Researcher: How does a nanobody grip a site where greasy side chains sit among arginines and exposed backbone? That is the problem posed by this head-tail adaptor protein from Pseudomonadota.

The target sequence is: MGGHIDGVFSSPPVTVKANEGGGYDDEGVWVPGTPIEETYTATIQPLTDREIDNIMRAGVRLLDPRRVYINSGDLEKLRLVSDVEFLGQRWLIIRSDIRPWRTYAKIIVSRYDSQPKPASPPDPQP

The starting nanobody is: QVQLVESGGGLVQPGRSLRLSCAASGYIFNILFMAWYRQAPGKQRELVASILFNGRANYADSVKGRFTISRDNGKNTVYLQMNSLKPEDTAVYYCNVDLGLYWGQGTQVTVSS

Structure prediction before any mutation:
Amino acid sequence: MGGHIDGVFSSPPVTVKANEGGGYDDEGVWVPGTPIEETYTATIQPLTDREIDNIMRAGVRLLDPRRVYINSGDLEKLRLVSDVEFLGQRWLIIRSDIRPWRTYAKIIVSRYDSQPKPASPPDPQP
Amino acid sequence: QVQLVESGGGLVQPGRSLRLSCAASGYIFNILFMAWYRQAPGKQRELVASILFNGRANYADSVKGRFTISRDNGKNTVYLQMNSLKPEDTAVYYCNVDLGLYWGQGTQVTVSS
């Protein structure tokens, strides 16, 4: 993915909100982490028809899907979340390729419906 | 490299239940998509159910109401609870992650009297 794409497409900030350090303690009790918020500079592009078709065949419904490249910041925070925020909207992460050692991340996202998401819920269990 | 190990298959009578499990191992970060597919002899592999990291699931029409997909994000494991099994559910069930990128070797489910 080279810097060529980054140099051509300055894009709006992408924000994640996560709970860092959460998990089960030694007694098996869920302990929420420390809330964090990270904002990234990103390059945002539409998906190709082939990408869309492959995802839809796997039963994933898409709304305004985007490919997002992030080449700066603390990329480990992206591993803590399933959602990102940009352009005033909330987006579900469908696929990711996060390589912090190369300062590189590519995520594929789908927009939620226009209804706003509540503040980050307690760590849900599947 | 991601490795997937399915378990829980077997021979059962119609109307009974089975629970499939698939554990992912290797260099694993953020498995956002997990799914079960199945393939009966002489037929094409078909999607049975899929689940995203946030729990959003989708099901084939033939299994809606009978099968439930779930996942444990802490263990990188996906489950398929198969209730009210029918002979038509007989197939090799395959675990898939990352939208077709990694596949398990499959586990046989046979529904027969």
């Amino acid at each position: 993915m080279g810097g060529h794409i980054d140099g051509v497409f300055s894009s709006p900030p992408v924000t994640v909100k996560a709970n860092e350090g959460g998990g089960y303690d030694d007694e098996g009790v869920w302990v929420p982490g420390t809330p964090i918020e990270e904002t990234y500079t990103a390059t945002i592009q539409p998906l190709t028809d082939r990408e869309i078709d492959n995802i839809m065949r796997a039963g994933v419904r898409l709304l305004d899907p985007r490919r997002v490249y992030i080449n700066s910041g603390d990329l480990e925070k992206l591993r803590l979340v399933s959602d990102v925020e940009f352009l005033g909207q909330r987006w579900l992460i469908i696929r990711s390729d996060i390589r912090p050692w190369r300062t590189y991340a590519k995520i594929i996202v789908s927009r939620y419906d226009s209804q706003p998401k509540p503040a980050s819920p307690p760590d849900p269990q599947p | 490299q991601v490795q997937l190990v399915e378990s829980g298959g077997g021979l059962v009578q119609p109307g009974r239940s089975l629970r499939l499990s698939c554990a992912a191992s290797g260099y694993i970060f953020n498995i956002l998509f997990m799914a079960w597919y199945r393939q009966a002899p002489g037929k094409q592999r078909e999607l049975v159910a899929s689940i995203l990291f946030n729990g959003r699931a989708n099901y084939a029409d033939s299994v809606k109401g009978r099968f439930t997909i779930s996942r444990d994000n802490g263990k990188n494991t996906v489950y398929l609870q198969m209730n009210s099994l029918k002979p038509e559910d007989t197939a090799v069930y395959y675990c898939n992650v990352d939208l077709g990128l990694y596949w398990g070797q499959g586990t046989q489910v046979t529904v027969s009297s």

Modeller: It has to cover nonpolar surface while leaving polar groups with partners or access to water. All structures and binding changes here are predicted, not measured. Numbering runs sequentially along each chain, with no antibody scheme. Each mutant is compared with the reference, the best design so far.

Researcher: What does I28T do in CDR1?

Modeller: The modelled interaction gets stronger. Neither Ile28 nor the smaller, more polar Thr28 keeps a consistent contact with the target, so the contacts don't explain the gain. This mutant becomes the reference.

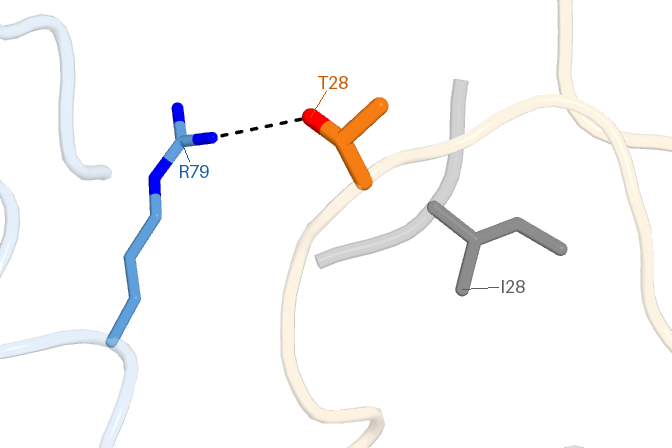
I28T near target Arg79, with the old binder laid onto the new pose, the old side chain gray, the new one orange and the target blue. In every panel, a dashed line is a polar contact in that particular model; a bond that most other predictions lack is treated as absent in the text.

Researcher: And L99K, in CDR3?

Modeller: Predicted affinity is far lower. Leu99 rests against target Arg95, whereas the lysine mutant cannot be placed reliably on the target. Putting a positive charge beside an arginine is a plausible cause. Leu99 stays.

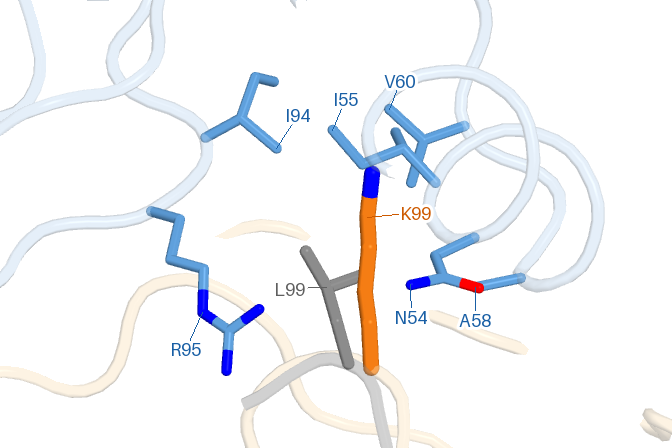
L99K laid onto the earlier pose, with target residues including Ile55, Ile94 and Arg95.

Researcher: What about L32Y, in CDR1?

Modeller: It comes out ahead in the prediction. Leu32 lies against Ile93, Ile94 and Arg95 on a target strand. Tyr32 keeps that packing and adds a hydrogen bond to the backbone of target Val81, as does binder Asn30. Tyrosine probably suits this spot because its ring covers the strand while its hydroxyl can reach a polar partner. The swap joins I28T in the reference.

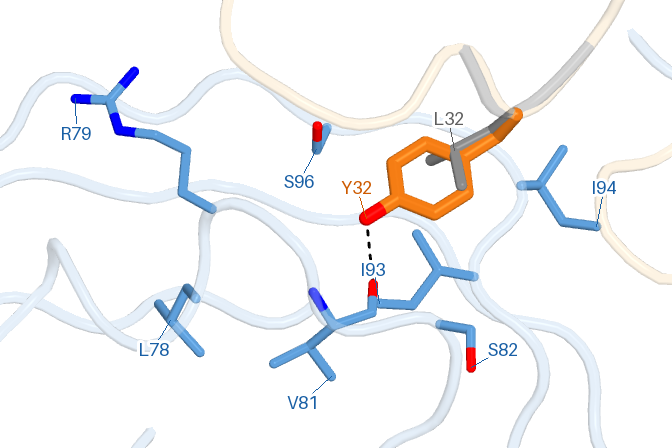
L32Y, with the old binder laid onto the new pose, near target Val81, Ile93 and Ile94.

Researcher: How does N30S fare in the same loop?

Modeller: It is predicted to be strongly deleterious. Asn30 hydrogen-bonds to the backbone of target Val81, while Ser30 bonds to that of Arg79 instead. Binder Tyr32 also loses its packing against target Arg95, and framework Leu47 against target Ala58. The shorter side chain may shift how the whole binder sits, and Asn30 is retained.

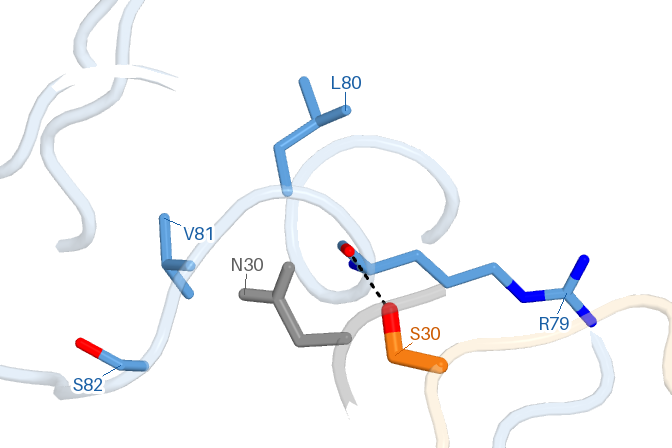
N30S beside target Arg79, Leu80, Val81 and Ser82.

Researcher: What happens with N54I, in CDR2?

Modeller: Predicted affinity is higher. Both residues lean on target Leu92, but isoleucine offers it a nonpolar partner, probably a better match than an amide. Elsewhere, binder Thr28 gains a backbone hydrogen bond to target Arg79, while binder Arg56 loses its bond to the backbone of target Arg61. The reference now carries I28T, L32Y and N54I.

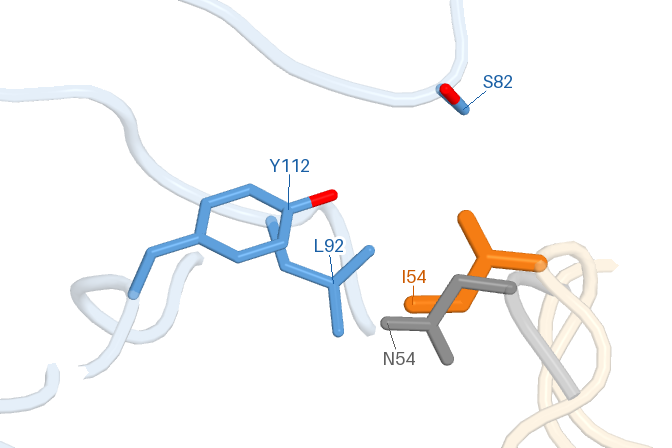
N54I with target Ser82, Leu92 and Tyr112.

Researcher: And T28A, back in CDR1?

Modeller: That swap is predicted to be neutral. Thr28 hydrogen-bonds to target Arg79 through both backbone and side chain, whereas Ala28 only grazes it, and binder Leu52 loses contact with target Ile94. Those bonds apparently add little net benefit, perhaps because water can replace them. The reference keeps Thr28.

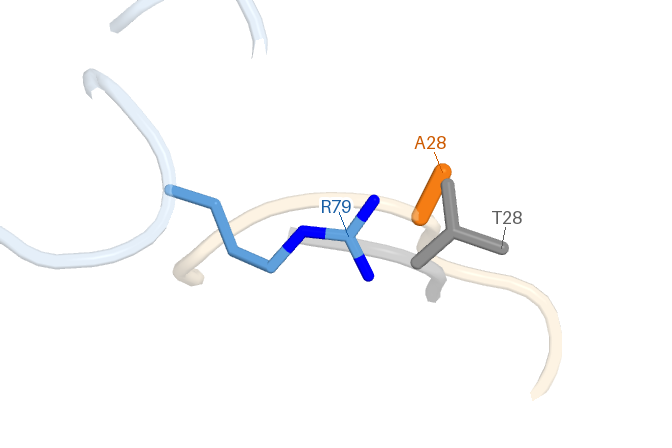
T28A next to target Arg79.

Researcher: What does D98P do in CDR3?

Modeller: The modelled interaction gets much weaker. Binder Asp98 holds target Arg95 through a salt bridge and a backbone hydrogen bond, and with proline no dependable pose emerges. Proline removes the charge and the backbone NH and also constrains the loop, so any of these could contribute. Asp98 remains.

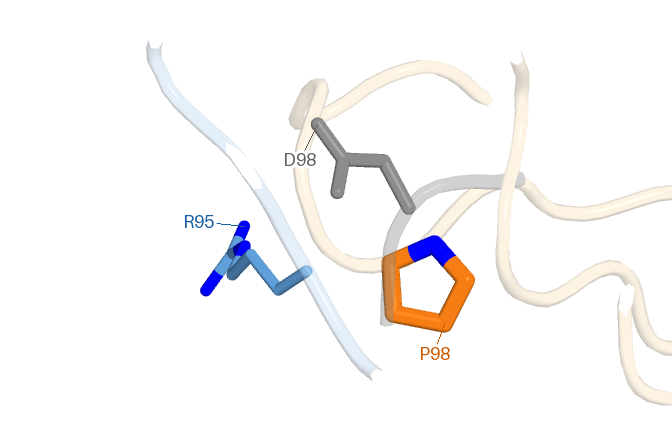
D98P laid onto the earlier pose beside target Arg95.

Researcher: How about I54L, in CDR2?

Modeller: It falls far behind in the prediction. Ile54 sits against target Leu92, but the leucine mutant has no trustworthy placement. The two side chains are isomers, so hydrophobicity alone seems insufficient. Shape may matter, though the contacts don't explain why asparagine is tolerated here and leucine is not. Ile54 stays.

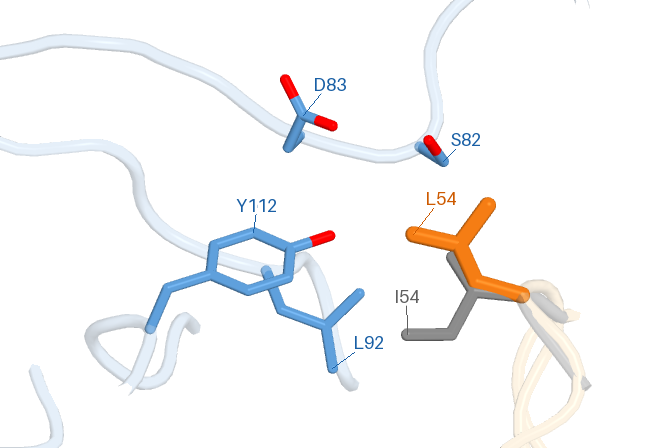
I54L laid onto the earlier pose, with target Ser82, Asp83, Leu92 and Tyr112.

Researcher: And S50Y, also in CDR2?

Modeller: This is predicted to be very harmful. Ser50 hydrogen-bonds to the backbone of target Ala58, where a helix gives way to a loop. With tyrosine, the binder's position becomes uncertain. A large ring probably cannot fit where serine approaches the backbone so closely, and the swap is dropped.

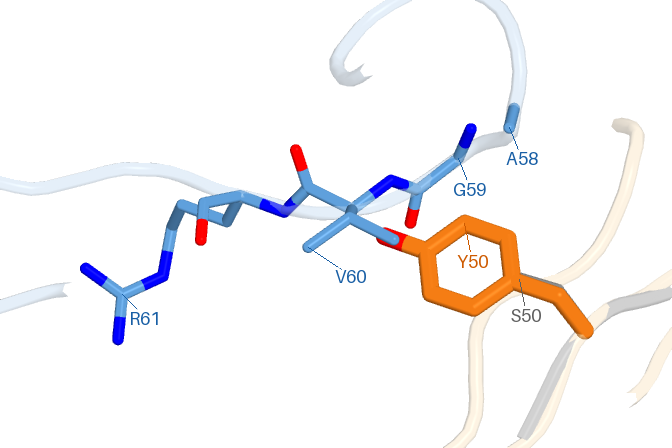
S50Y laid onto the earlier pose near target Ala58, Gly59, Val60 and Arg61.

Researcher: What comes of L101A, in CDR3?

Modeller: Predicted affinity is essentially unchanged. Leu101 and Ala101 both merely brush target Arg95, so trimming the side chain seems to remove little that matters. The reference keeps leucine.

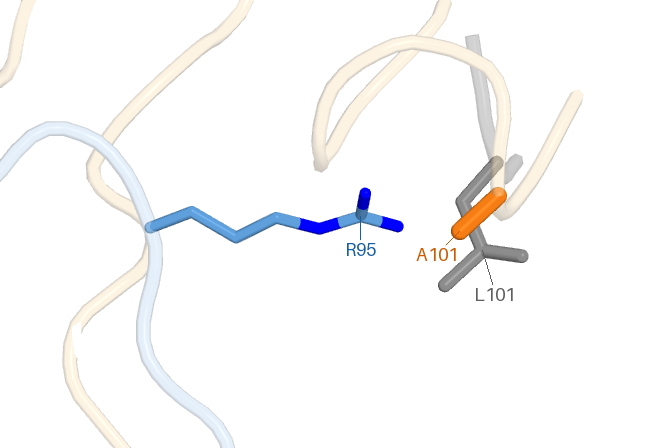
L101A near target Arg95.

Researcher: What does L99K do on the present reference?

Modeller: Again the modelled interaction is far weaker. Leu99's packing against target Arg95 gives way to a complex with no reliable arrangement. The same result in both backgrounds fits charge repulsion, although it doesn't separate that from the loss of leucine's shape. Leu99 is kept.

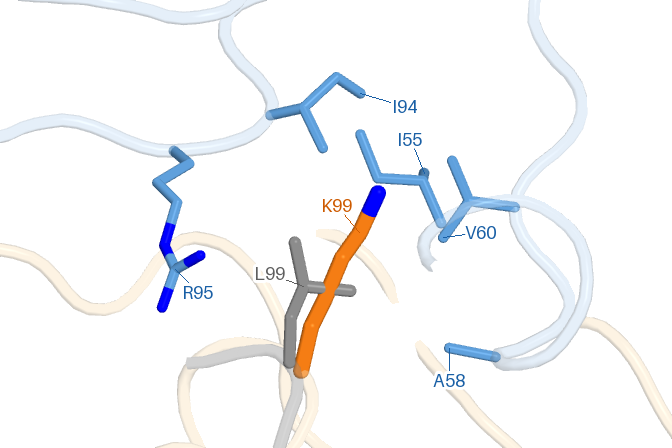
L99K laid onto the earlier pose, with target Ile55, Ala58, Val60, Ile94 and Arg95.

Researcher: And F29M, in CDR1?

Modeller: It is predicted to be harmless, with no clear gain. Phe29 lies against target Arg79, and Met29 preserves that contact while also reaching target Ser96. A long, flexible side chain can apparently stand in for the ring. Phe29 stays in the reference.

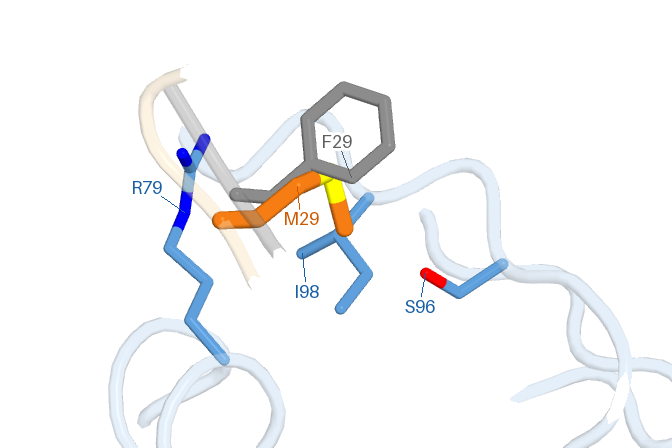
F29M with target Arg79, Ser96 and Ile98.

Researcher: What about the same exchange further along CDR1, F33M?

Modeller: Here predicted affinity drops sharply. Phe33 covers target Ala58 and Val60, and the methionine mutant finds no convincing pose. These small nonpolar residues may need a broad, rigid partner, so the ring is retained.

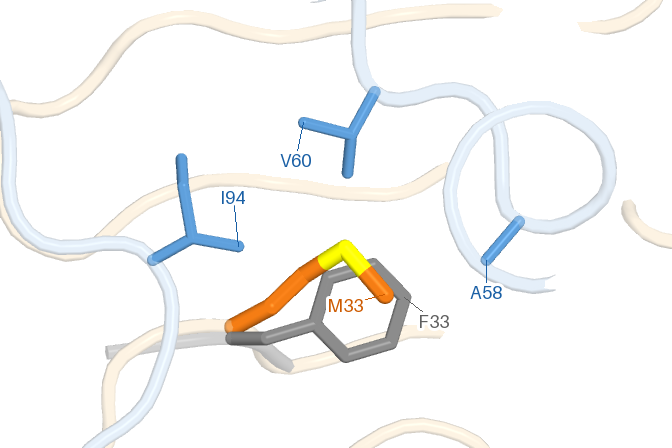
F33M laid onto the earlier pose beside target Ala58, Val60 and Ile94.

Researcher: How does F29L compare with the reference?

Modeller: It comes out far behind in the prediction. Where Phe29 presses on target Arg79, Leu29 only skims target Arg79 and Ile98. Binder Thr28 loses its backbone bond to Arg79, and binder Leu52 its packing against target Ile94. Since methionine is tolerated, reach probably matters more than aromaticity. Phe29 remains.

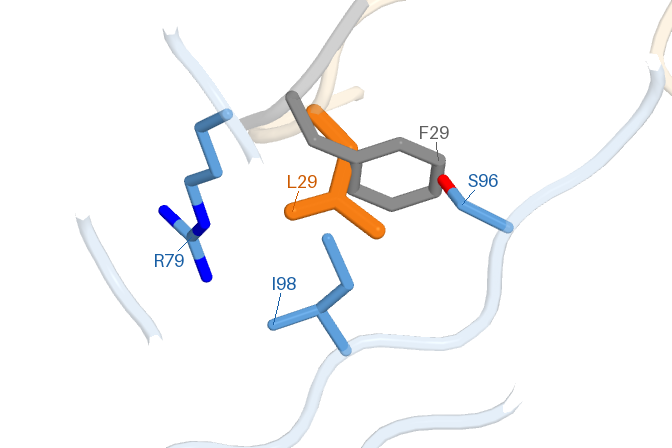
F29L with target Arg79, Ser96 and Ile98.

Researcher: What happens with F53G, in CDR2?

Modeller: The swap is predicted to be highly deleterious. Phe53 rests on target Ser82, but glycine makes no lasting contact. Target Arg95 also loses binder Tyr32's packing and Asp98's backbone bond, and binder Leu52 comes away from target Ile94. The ring may brace the wider interface, or glycine may loosen the loop. Phe53 is kept.

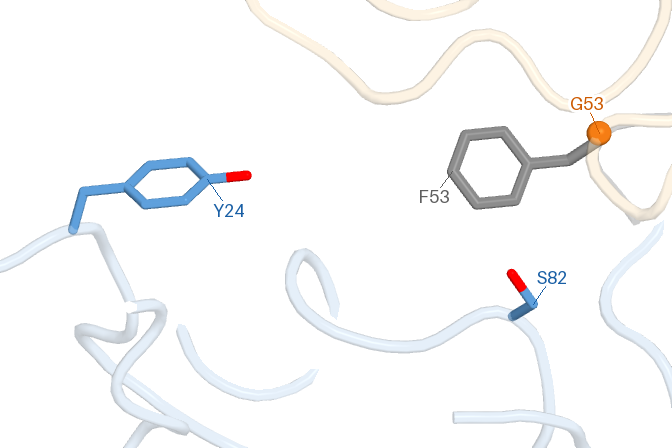
F53G with target Tyr24 and Ser82.

Researcher: And N58G, in that same CDR?

Modeller: The modelled interaction gets weaker. Binder Asn58 fits against target Gly59, which Gly58 hardly reaches. Binder Ser50 gains a hydrogen bond to the Gly59 backbone, but Tyr32 loses its packing against target Arg95. The new bond apparently does not repay the lost packing, so Asn58 stays.

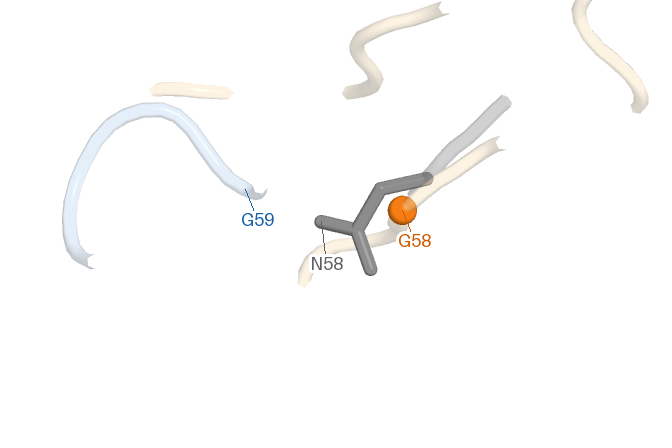
N58G beside target Gly59.

Researcher: What does D98W do in CDR3?

Modeller: Predicted affinity is lower. Asp98's salt bridge and backbone bond to target Arg95 give way to Trp98 packing against that arginine and hydrogen-bonding to the backbone of target Ser96. Binder Leu99 also gains contact with target Ile55. These contacts may be why the penalty is milder than with proline, but both swaps suggest that aspartate suits Arg95 better. The reference is unchanged.

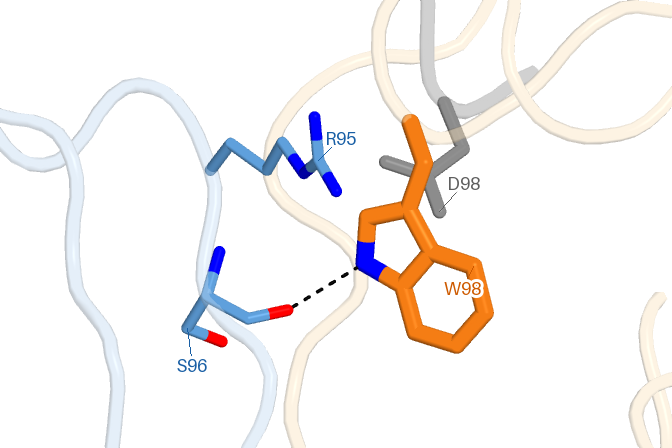
D98W with target Arg95 and Ser96.

Researcher: Which design is best overall?

Modeller: The one carrying I28T, L32Y and N54I. It comes out far ahead of the start in the prediction, with moderate confidence in its modelled interface.

Its sequence is: QVQLVESGGGLVQPGRSLRLSCAASGYTFNIYFMAWYRQAPGKQRELVASILFIGRANYADSVKGRFTISRDNGKNTVYLQMNSLKPEDTAVYYCNVDLGLYWGQGTQVTVSS

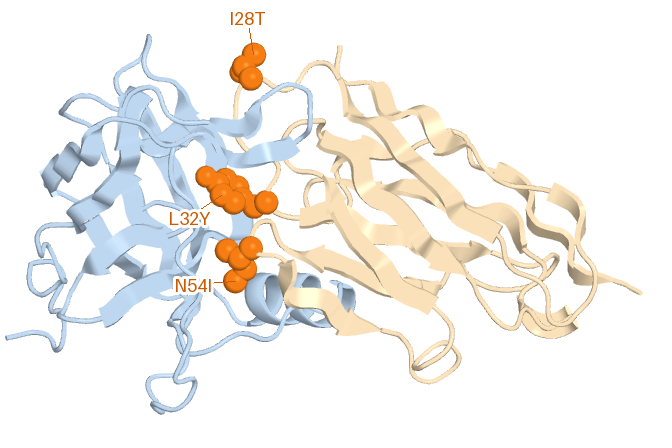
The whole final complex, with the target pale blue, the binder pale orange and the side chains that differ from the start as orange spheres.

Researcher: So what does this target want from a binder?

Modeller: The predictions favor surrounding target Arg95 and its strand with an acidic Asp98, a nonpolar Leu99 and a Tyr32 that both packs and hydrogen-bonds. They favor aromatic rings at binder positions 33 and 53, and isoleucine specifically at 54, against target Leu92. Along exposed target backbone they prefer compact polar residues, with Asn30 and Ser50 making hydrogen bonds and Asn58 packing. Binder position 29 appears to need the reach of phenylalanine or methionine to meet target Arg79. Position 28 does about equally well with threonine or alanine, and 101 with leucine or alanine.

The predictions argue against lysine at 99, proline or tryptophan at 98, a bulky ring at 50, serine at 30 and glycine at 53 or 58. They also caution against treating hydrophobic residues as interchangeable, since leucine at 29 or 54 and methionine at 33 all carry large predicted penalties.